# Side-chain variants of a minibinder against UPF0235 protein CL725_06250

The target was UPF0235 protein CL725_06250, from Chloroflexota.

Target sequence: MANKPQDSCTLKVRVQPKASRNQVDGFEDGTLRLRVTAPPAEGKANAGVIALMAKTLGVSKSRLEIVRGHGSRDKVVSIDTLTEQEARRRIDAVAKD

Starting binder sequence: NLELFERVFGRAAEAVIGEFVRRSEGESDRRYRRNYRRLIRAIGRAFERIEARADRLSPAELRREIGEAFAEIERLAERLLQ

This is the structural model for those sequences.
Amino acid sequence: MANKPQDSCTLKVRVQPKASRNQVDGFEDGTLRLRVTAPPAEGKANAGVIALMAKTLGVSKSRLEIVRGHGSRDKVVSIDTLTEQEARRRIDAVAKD
Amino acid sequence: NLELFERVFGRAAEAVIGEFVRRSEGESDRRYRRNYRRLIRAIGRAFERIEARADRLSPAELRREIGEAFAEIERLAERLLQ
Repeated sequence: MANKPQDSCTLKVRVQPKASRNQVDGFEDGTLRLRVTAPPAEGKANAGVIALMAKTLGVSKSRLEIVRGHGSRDKVVSIDTLTEQEARRRIDAVAKD
Repeated sequence: NLELFERVFGRAAEAVIGEFVRRSEGESDRRYRRNYRRLIRAIGRAFERIEARADRLSPAELRREIGEAFAEIERLAERLLQ
């Protein structure tokens, strides 16, 4: 029978590293725009993205994974056990701070 | 001590946010967005405050400070839900 969680999702993310503060800018053209204070150096920006998304979505970091774009500002992040609709709702609540 | 902090704090945050979202069912979108933002900001302030001191705290002290912060955050969440 059905054996995949239907309430997981992925989001396209565009990251601005080395920003003055961590910030969720919101969606533009279906892509979530984020600012992270971490430098663009390998791995540090990725950790910043995961930390900011975990905080924003109210989920542990273990439920998040960068599945594409590890070395790029354009990334795809998977979110375990949270629907895209609910993820967008939480993000929209805090965006443009 | 940062690994312990992130693990314990993260679990507490997930619990509070999850409960808040569940109990906000039926709220207007405008009220939900305002209240969710307030809750996230309070959690964020607590995170920064405790993270800054995490290296100077024993594991027991760290758990106690997180517990005290989330007691306060839970009271805020209750006020937002009434």

All structures and binding changes came from a model's predictions of each variant's interface, not from measurement.

## 1. Ile17→Gln

The mutation Ile17→Gln, in the binder's first helix, was predicted to diminish binding. Isoleucine had rested against Gly58 in a target loop, whereas the glutamine variant could not be placed reliably. Glycine leaves its backbone open to close packing, for which a flexible, polar amide was probably less suitable. The starting design remained the incumbent, the best variant so far.

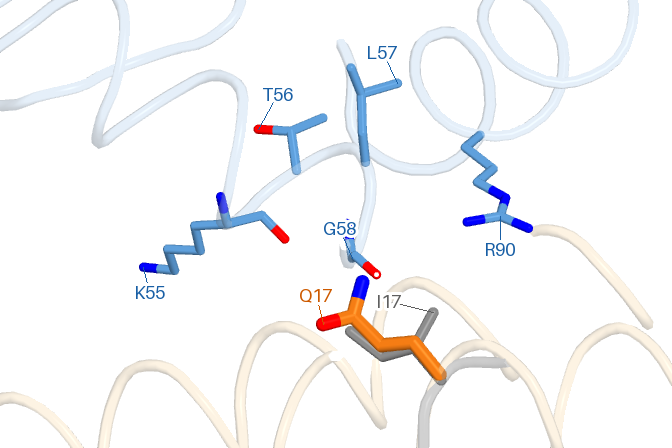
Ile17→Gln overlaid on the incumbent's pose, with the old side chain gray, the new one orange, and target residues including Leu57 and Gly58 blue. In every panel, a dashed line is a polar contact in that particular model; the discussion ignores those that don't recur across predictions.

## 2. Tyr36→Phe

In the binder's second helix, Tyr36→Phe also diminished predicted binding and was dropped. Tyrosine had hydrogen-bonded to the backbone of target Thr56 while lying against Arg90, Ala93 and Val94. Phenylalanine keeps the ring but lacks the hydroxyl, so the variant's uncertain placement suggested that the hydrogen bond helped anchor this helix.

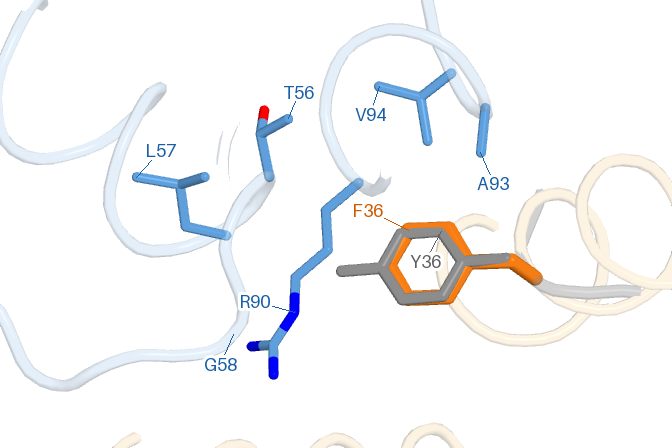
Tyr36→Phe overlaid on the incumbent's pose, near target Thr56, Arg90, Ala93 and Val94.

## 3. Glu14→Gln

Binding was predicted to diminish with Glu14→Gln in the first helix, and the incumbent stood. Glutamate had touched target Val59, hydrogen-bonded to the Ser60 backbone and formed a salt bridge with Arg63. The variant gave no dependable arrangement. Glutamine has nearly the same shape but is neutral, which pointed to the lost charge.

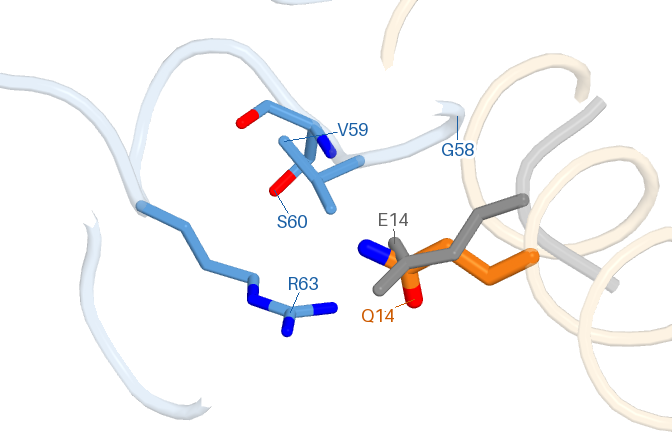
Glu14→Gln beside target Val59, Ser60 and Arg63.

## 4. Tyr32→Trp

Tyr32→Trp, in the second helix, was predicted to boost binding greatly, and this variant became the incumbent. Tyrosine had contacted only Arg89 of the target. Tryptophan kept that contact, extended to Arg90 and Ala93, and hydrogen-bonded to the Arg89 backbone. Its broader ring plausibly covered more of the target helix, where arginine stems and an alanine methyl group offer nonpolar surface.

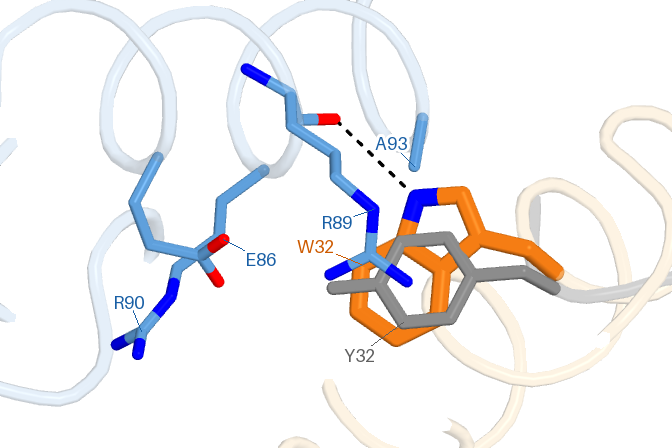
Tyr32→Trp with target Glu86, Arg89, Arg90 and Ala93.

## 5. Ile17→Glu

Made on the new Trp32 incumbent, Ile17→Glu sharply diminished predicted binding and was discarded. Isoleucine's contact with target Gly58 gave way to an ill-defined complex. A carboxylate pressed against this loop would probably shed water without gaining a compensating partner.

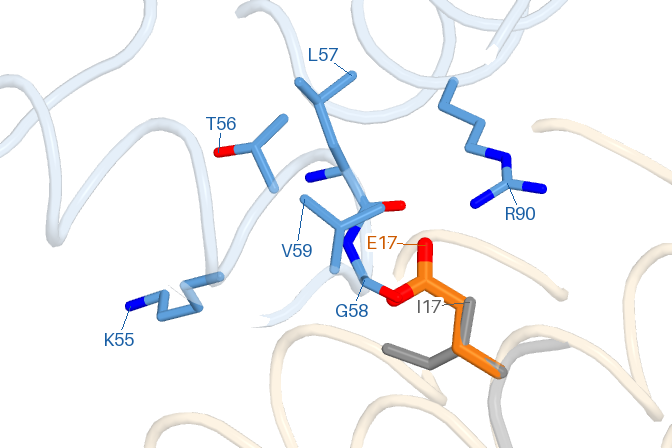
Ile17→Glu superimposed on the incumbent's pose, near target Leu57, Gly58 and Val59.

## 6. Glu14→Asp

The shortening mutation Glu14→Asp was predicted to diminish binding greatly and was not kept. In the incumbent, glutamate met target Val59 and paired with Arg63; with aspartate, the binder's position was uncertain. Charge alone was apparently insufficient, perhaps because a side chain shorter by one methylene could not reach the arginine as well.

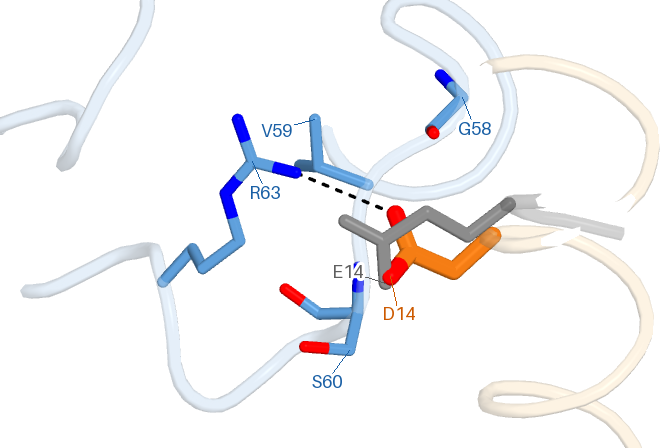
Glu14→Asp alongside target Val59, Ser60 and Arg63.

## 7. Glu14→Ala

Predicted binding diminished steeply with Glu14→Ala, leaving the incumbent in place. Alanine only grazed target Gly58, Val59 and Ser60, and the salt bridge to Arg63 was gone. A methyl group seemed unable to replace either the packing or the electrostatic contribution of glutamate.

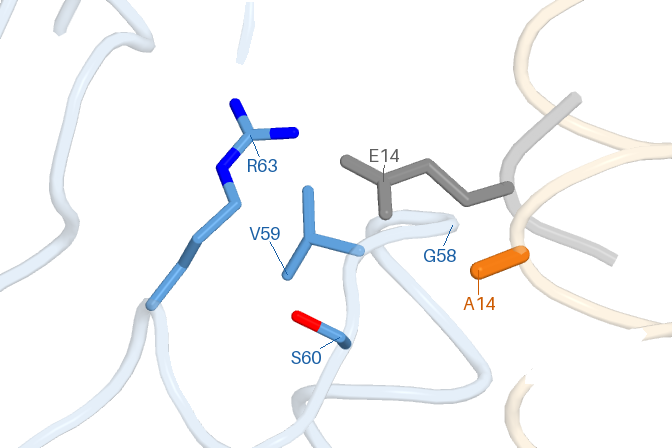
Glu14→Ala with target Gly58, Val59, Ser60 and Arg63.

## 8. Glu14→His

Glu14→His was likewise expected to diminish binding greatly and was set aside. Histidine preserved the contact with target Val59 but did not pair with Arg63. Its mostly neutral ring supplied bulk beside the loop, which apparently could not stand in for a negative charge.

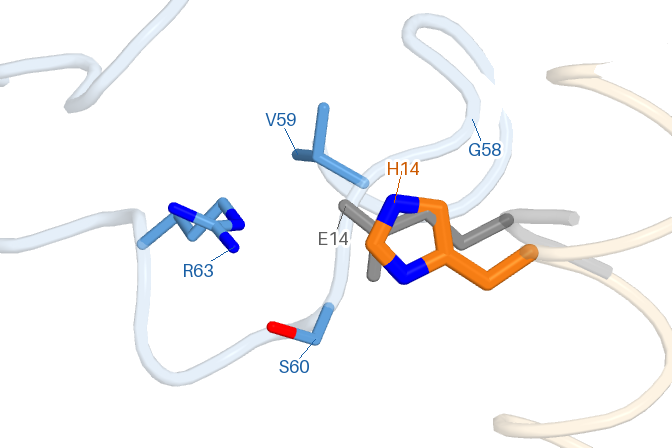
Glu14→His next to target Val59, Ser60 and Arg63.

## 9. Glu6→Ile

Near the start of the first helix, Glu6→Ile was predicted to diminish binding severely, so glutamate stayed. It had formed a salt bridge with target Lys61, and the variant had no trustworthy bound arrangement. Isoleucine offers nothing to a lysine's charged tip, and losing this ion pair may have loosened one end of the interface.

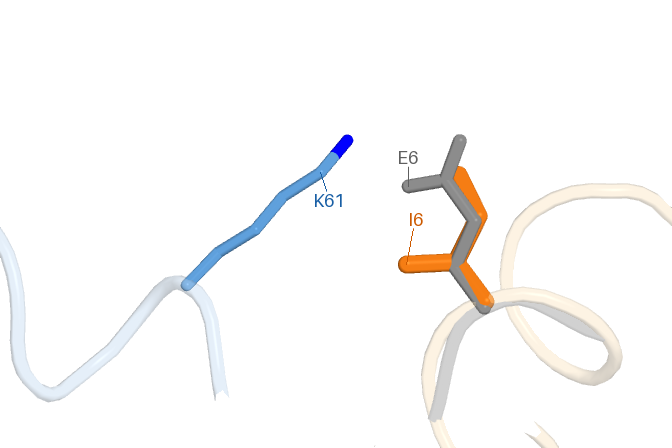
Glu6→Ile overlaid on the incumbent's pose, beside target Lys61.

## 10. Ile17→Tyr

With Ile17→Tyr, modelled binding was greatly diminished, and the incumbent was retained. Isoleucine had fitted against target Gly58, but the tyrosine variant could not be positioned with confidence. A long, rigid aromatic side chain may have been too large for this close approach between helix and loop.

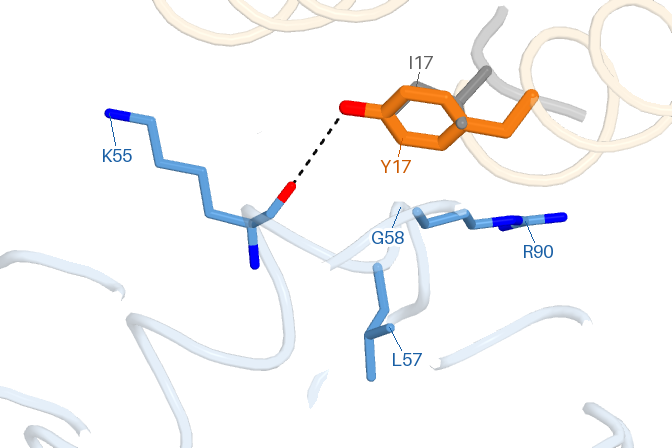
Ile17→Tyr among target Lys55, Leu57, Gly58 and Arg90.

## 11. Glu14→Met

The mutation Glu14→Met was predicted to diminish binding strongly and went no further. Methionine lay against target Val59 and Ser60, whereas glutamate had engaged Val59 and Arg63. Length and flexibility maintained contact with the loop, but that packing seemed a poor exchange for the salt bridge.

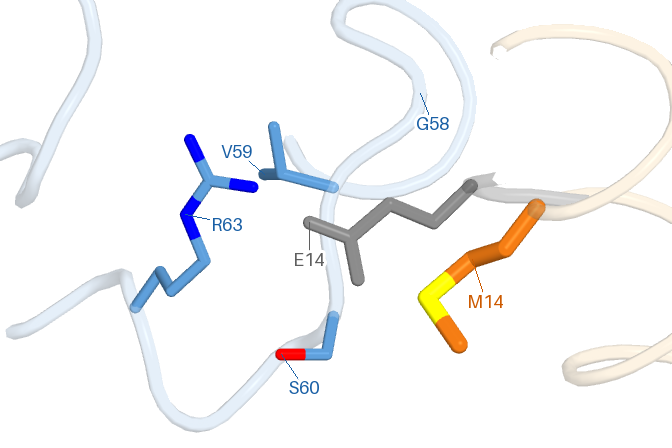
Glu14→Met near target Val59, Ser60 and Arg63.

## 12. Tyr36→Trp

Enlarging the ring through Tyr36→Trp greatly diminished predicted binding, and tyrosine was kept. Tryptophan contacted target Leu57, Arg90 and Ala93, losing Val94 and hydrogen-bonding to the backbone of Arg90 instead of Thr56.

Elsewhere, binder Glu48 gained a salt bridge with target Lys55, while binder Glu14 lost its bridge to target Arg63 and binder Ile40 lost contact with target Val94. The larger ring apparently shifted the interface, and the new interactions did not repay those it displaced.

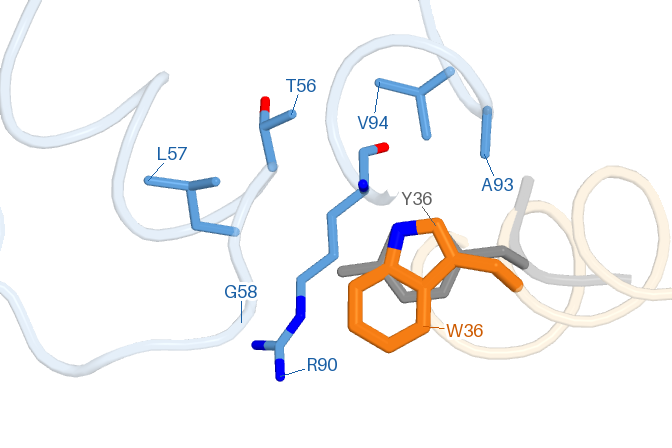
Tyr36→Trp with target Thr56, Leu57, Arg90, Ala93 and Val94.

## 13. Tyr36→Asp

Tyr36→Asp was predicted to diminish binding by a wide margin and was rejected. No reliable complex emerged. Aspartate was probably too short and polar to reproduce tyrosine's packing against target Arg90, Ala93 and Val94, and it lacked the hydroxyl that had reached the Thr56 backbone.

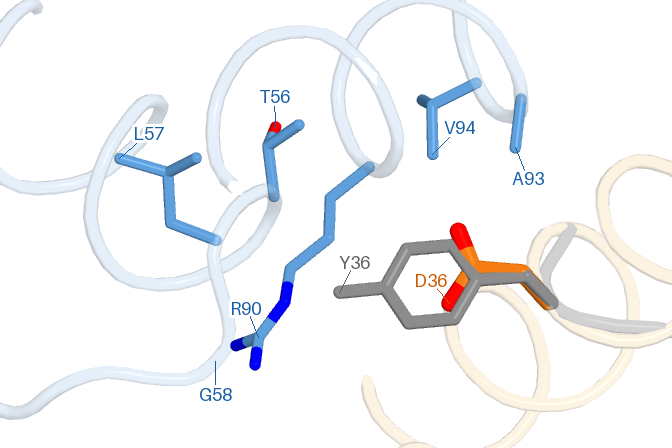
Tyr36→Asp superimposed on the incumbent's pose, near target Thr56, Arg90, Ala93 and Val94.

## 14. Ile17→Val

The mutation Ile17→Val was predicted to boost binding, and it joined Trp32 in a new incumbent. Valine sat against target Gly58 just as isoleucine had, so the contacts at this position did not explain the gain. Possibly a side chain that remained nonpolar and branched, but was one carbon smaller, let the helix settle more comfortably against the loop.

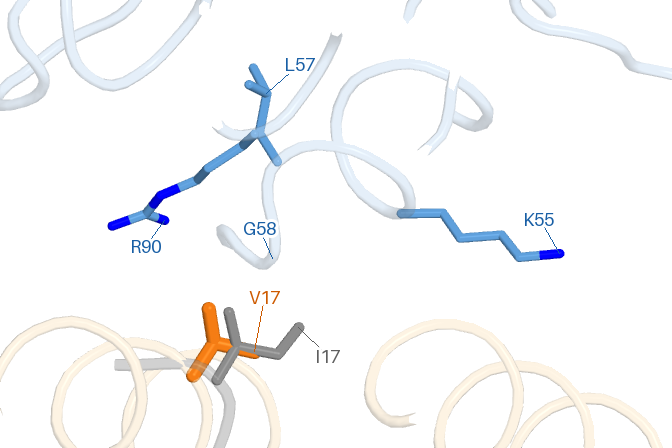
Ile17→Val beside target Lys55, Leu57, Gly58 and Arg90.

## 15. Tyr36→His

On the incumbent carrying Val17 and Trp32, Tyr36→His sharply diminished computed binding and was not adopted. The variant's placement was doubtful. Histidine is aromatic and can donate a hydrogen bond, but it probably could not reach the target's Thr56 backbone while covering Arg90, Ala93 and Val94 as tyrosine had.

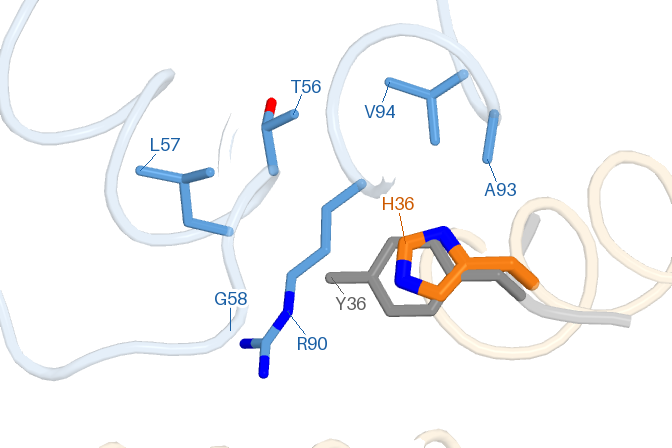
Tyr36→His among target Thr56, Arg90, Ala93 and Val94.

## 16. Arg33→Trp

Binding was predicted to diminish greatly with Arg33→Trp in the second helix, so the incumbent held. Arginine had hydrogen-bonded to the backbone of target Asp92 and leaned against Ala93. The variant yielded no convincing complex, perhaps because a rigid indole could not follow the path of a slender, flexible hydrogen-bond donor.

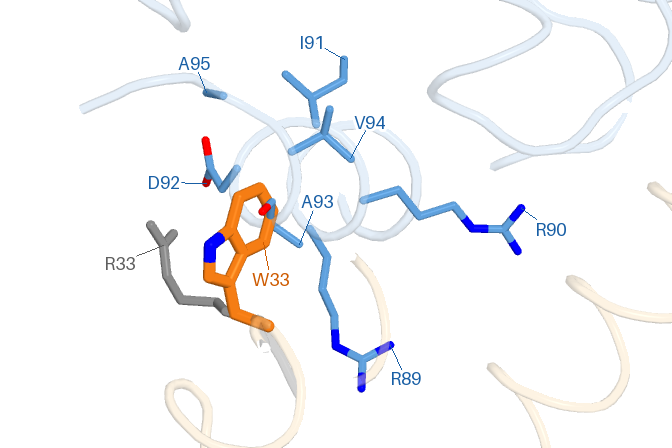
Arg33→Trp overlaid on the incumbent's pose, near target Asp92, Ala93 and Val94.

## 17. Glu14→Leu

Glu14→Leu strongly diminished predicted binding and was discarded. In this incumbent, glutamate touched target Val59 and Arg63, hydrogen-bonded to Ser60 and formed the Arg63 salt bridge. Leucine retained only the Val59 contact, again suggesting that nonpolar packing could not replace a well-placed carboxylate.

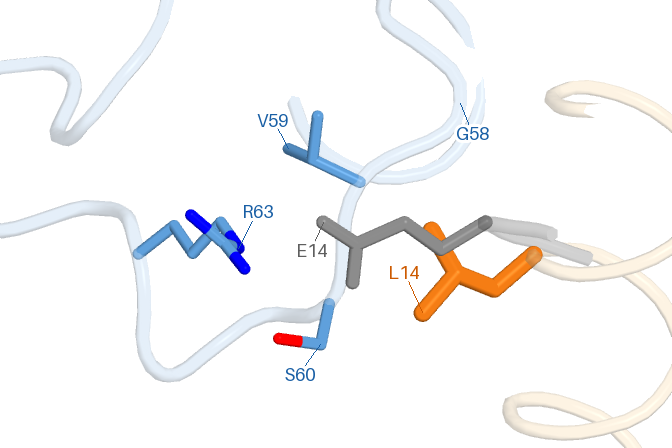
Glu14→Leu alongside target Val59, Ser60 and Arg63.

## 18. Trp32→Thr

The mutation Trp32→Thr was predicted to diminish binding greatly, and tryptophan remained. The threonine variant could not be located reliably on the target. In the incumbent, tryptophan lay across target Arg89 and Arg90 without the hydrogen bond seen in step 4, so its value probably came mainly from a broad surface that threonine lacked.

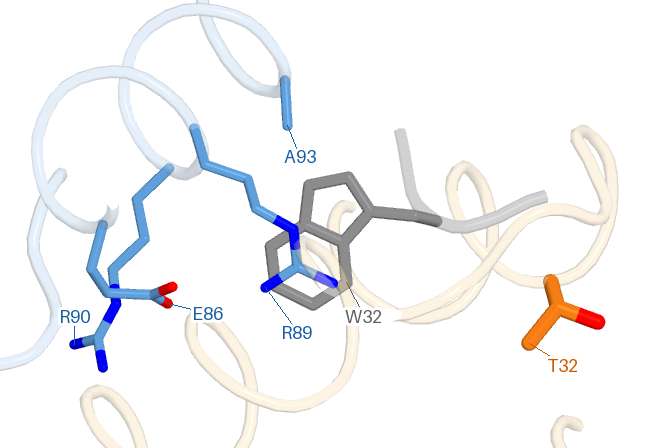
Trp32→Thr superimposed on the incumbent's pose, near target Arg89, Arg90 and Ala93.

## What the predictions favored

The best design overall carried Tyr32→Trp from step 4 and Ile17→Val from step 14. Its interface was modelled with confidence, and it was predicted to bind far better than the starting design.

Final binder sequence: NLELFERVFGRAAEAVVGEFVRRSEGESDRRWRRNYRRLIRAIGRAFERIEARADRLSPAELRREIGEAFAEIERLAERLLQ

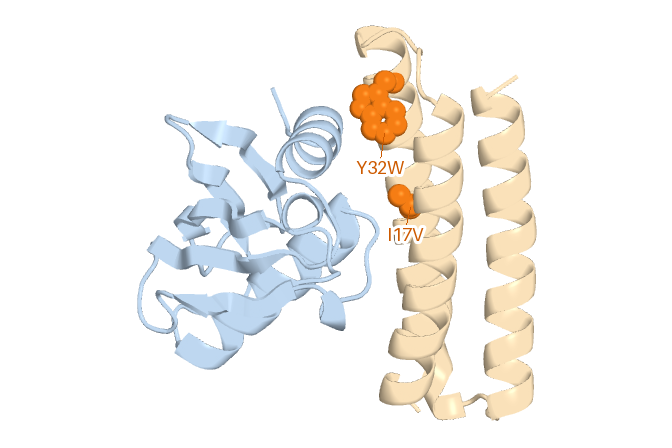
The whole final complex, with the target pale blue, the binder pale orange, and binder Val17 and Trp32 as orange spheres.

On the binder's first helix, the predictions favored Glu6 opposite target Lys61 and Glu14 opposite target Arg63. Position 14 appeared to need both charge and reach, since shorter, neutral and nonpolar replacements all fared worse. Against target Gly58, binder position 17 did best with a compact nonpolar side chain, with valine ahead of isoleucine.

On the second helix, they favored a broad Trp32 across target Arg89 and Arg90, a flexible Arg33 at the target's Asp92 backbone, and Tyr36 joining ring packing to a hydrogen bond with target Thr56. Binder Arg37 bonded to the target's Ala93 backbone, and binder Ile40 met target Lys55 and Val94, although neither was varied.

The predictions argued against removing either first-helix salt bridge, placing polar or bulky groups at position 17, shrinking position 32, or replacing Tyr36 even with another aromatic residue. Added bulk was favored only locally: tryptophan boosted predicted binding at position 32 but greatly diminished it at positions 33 and 36.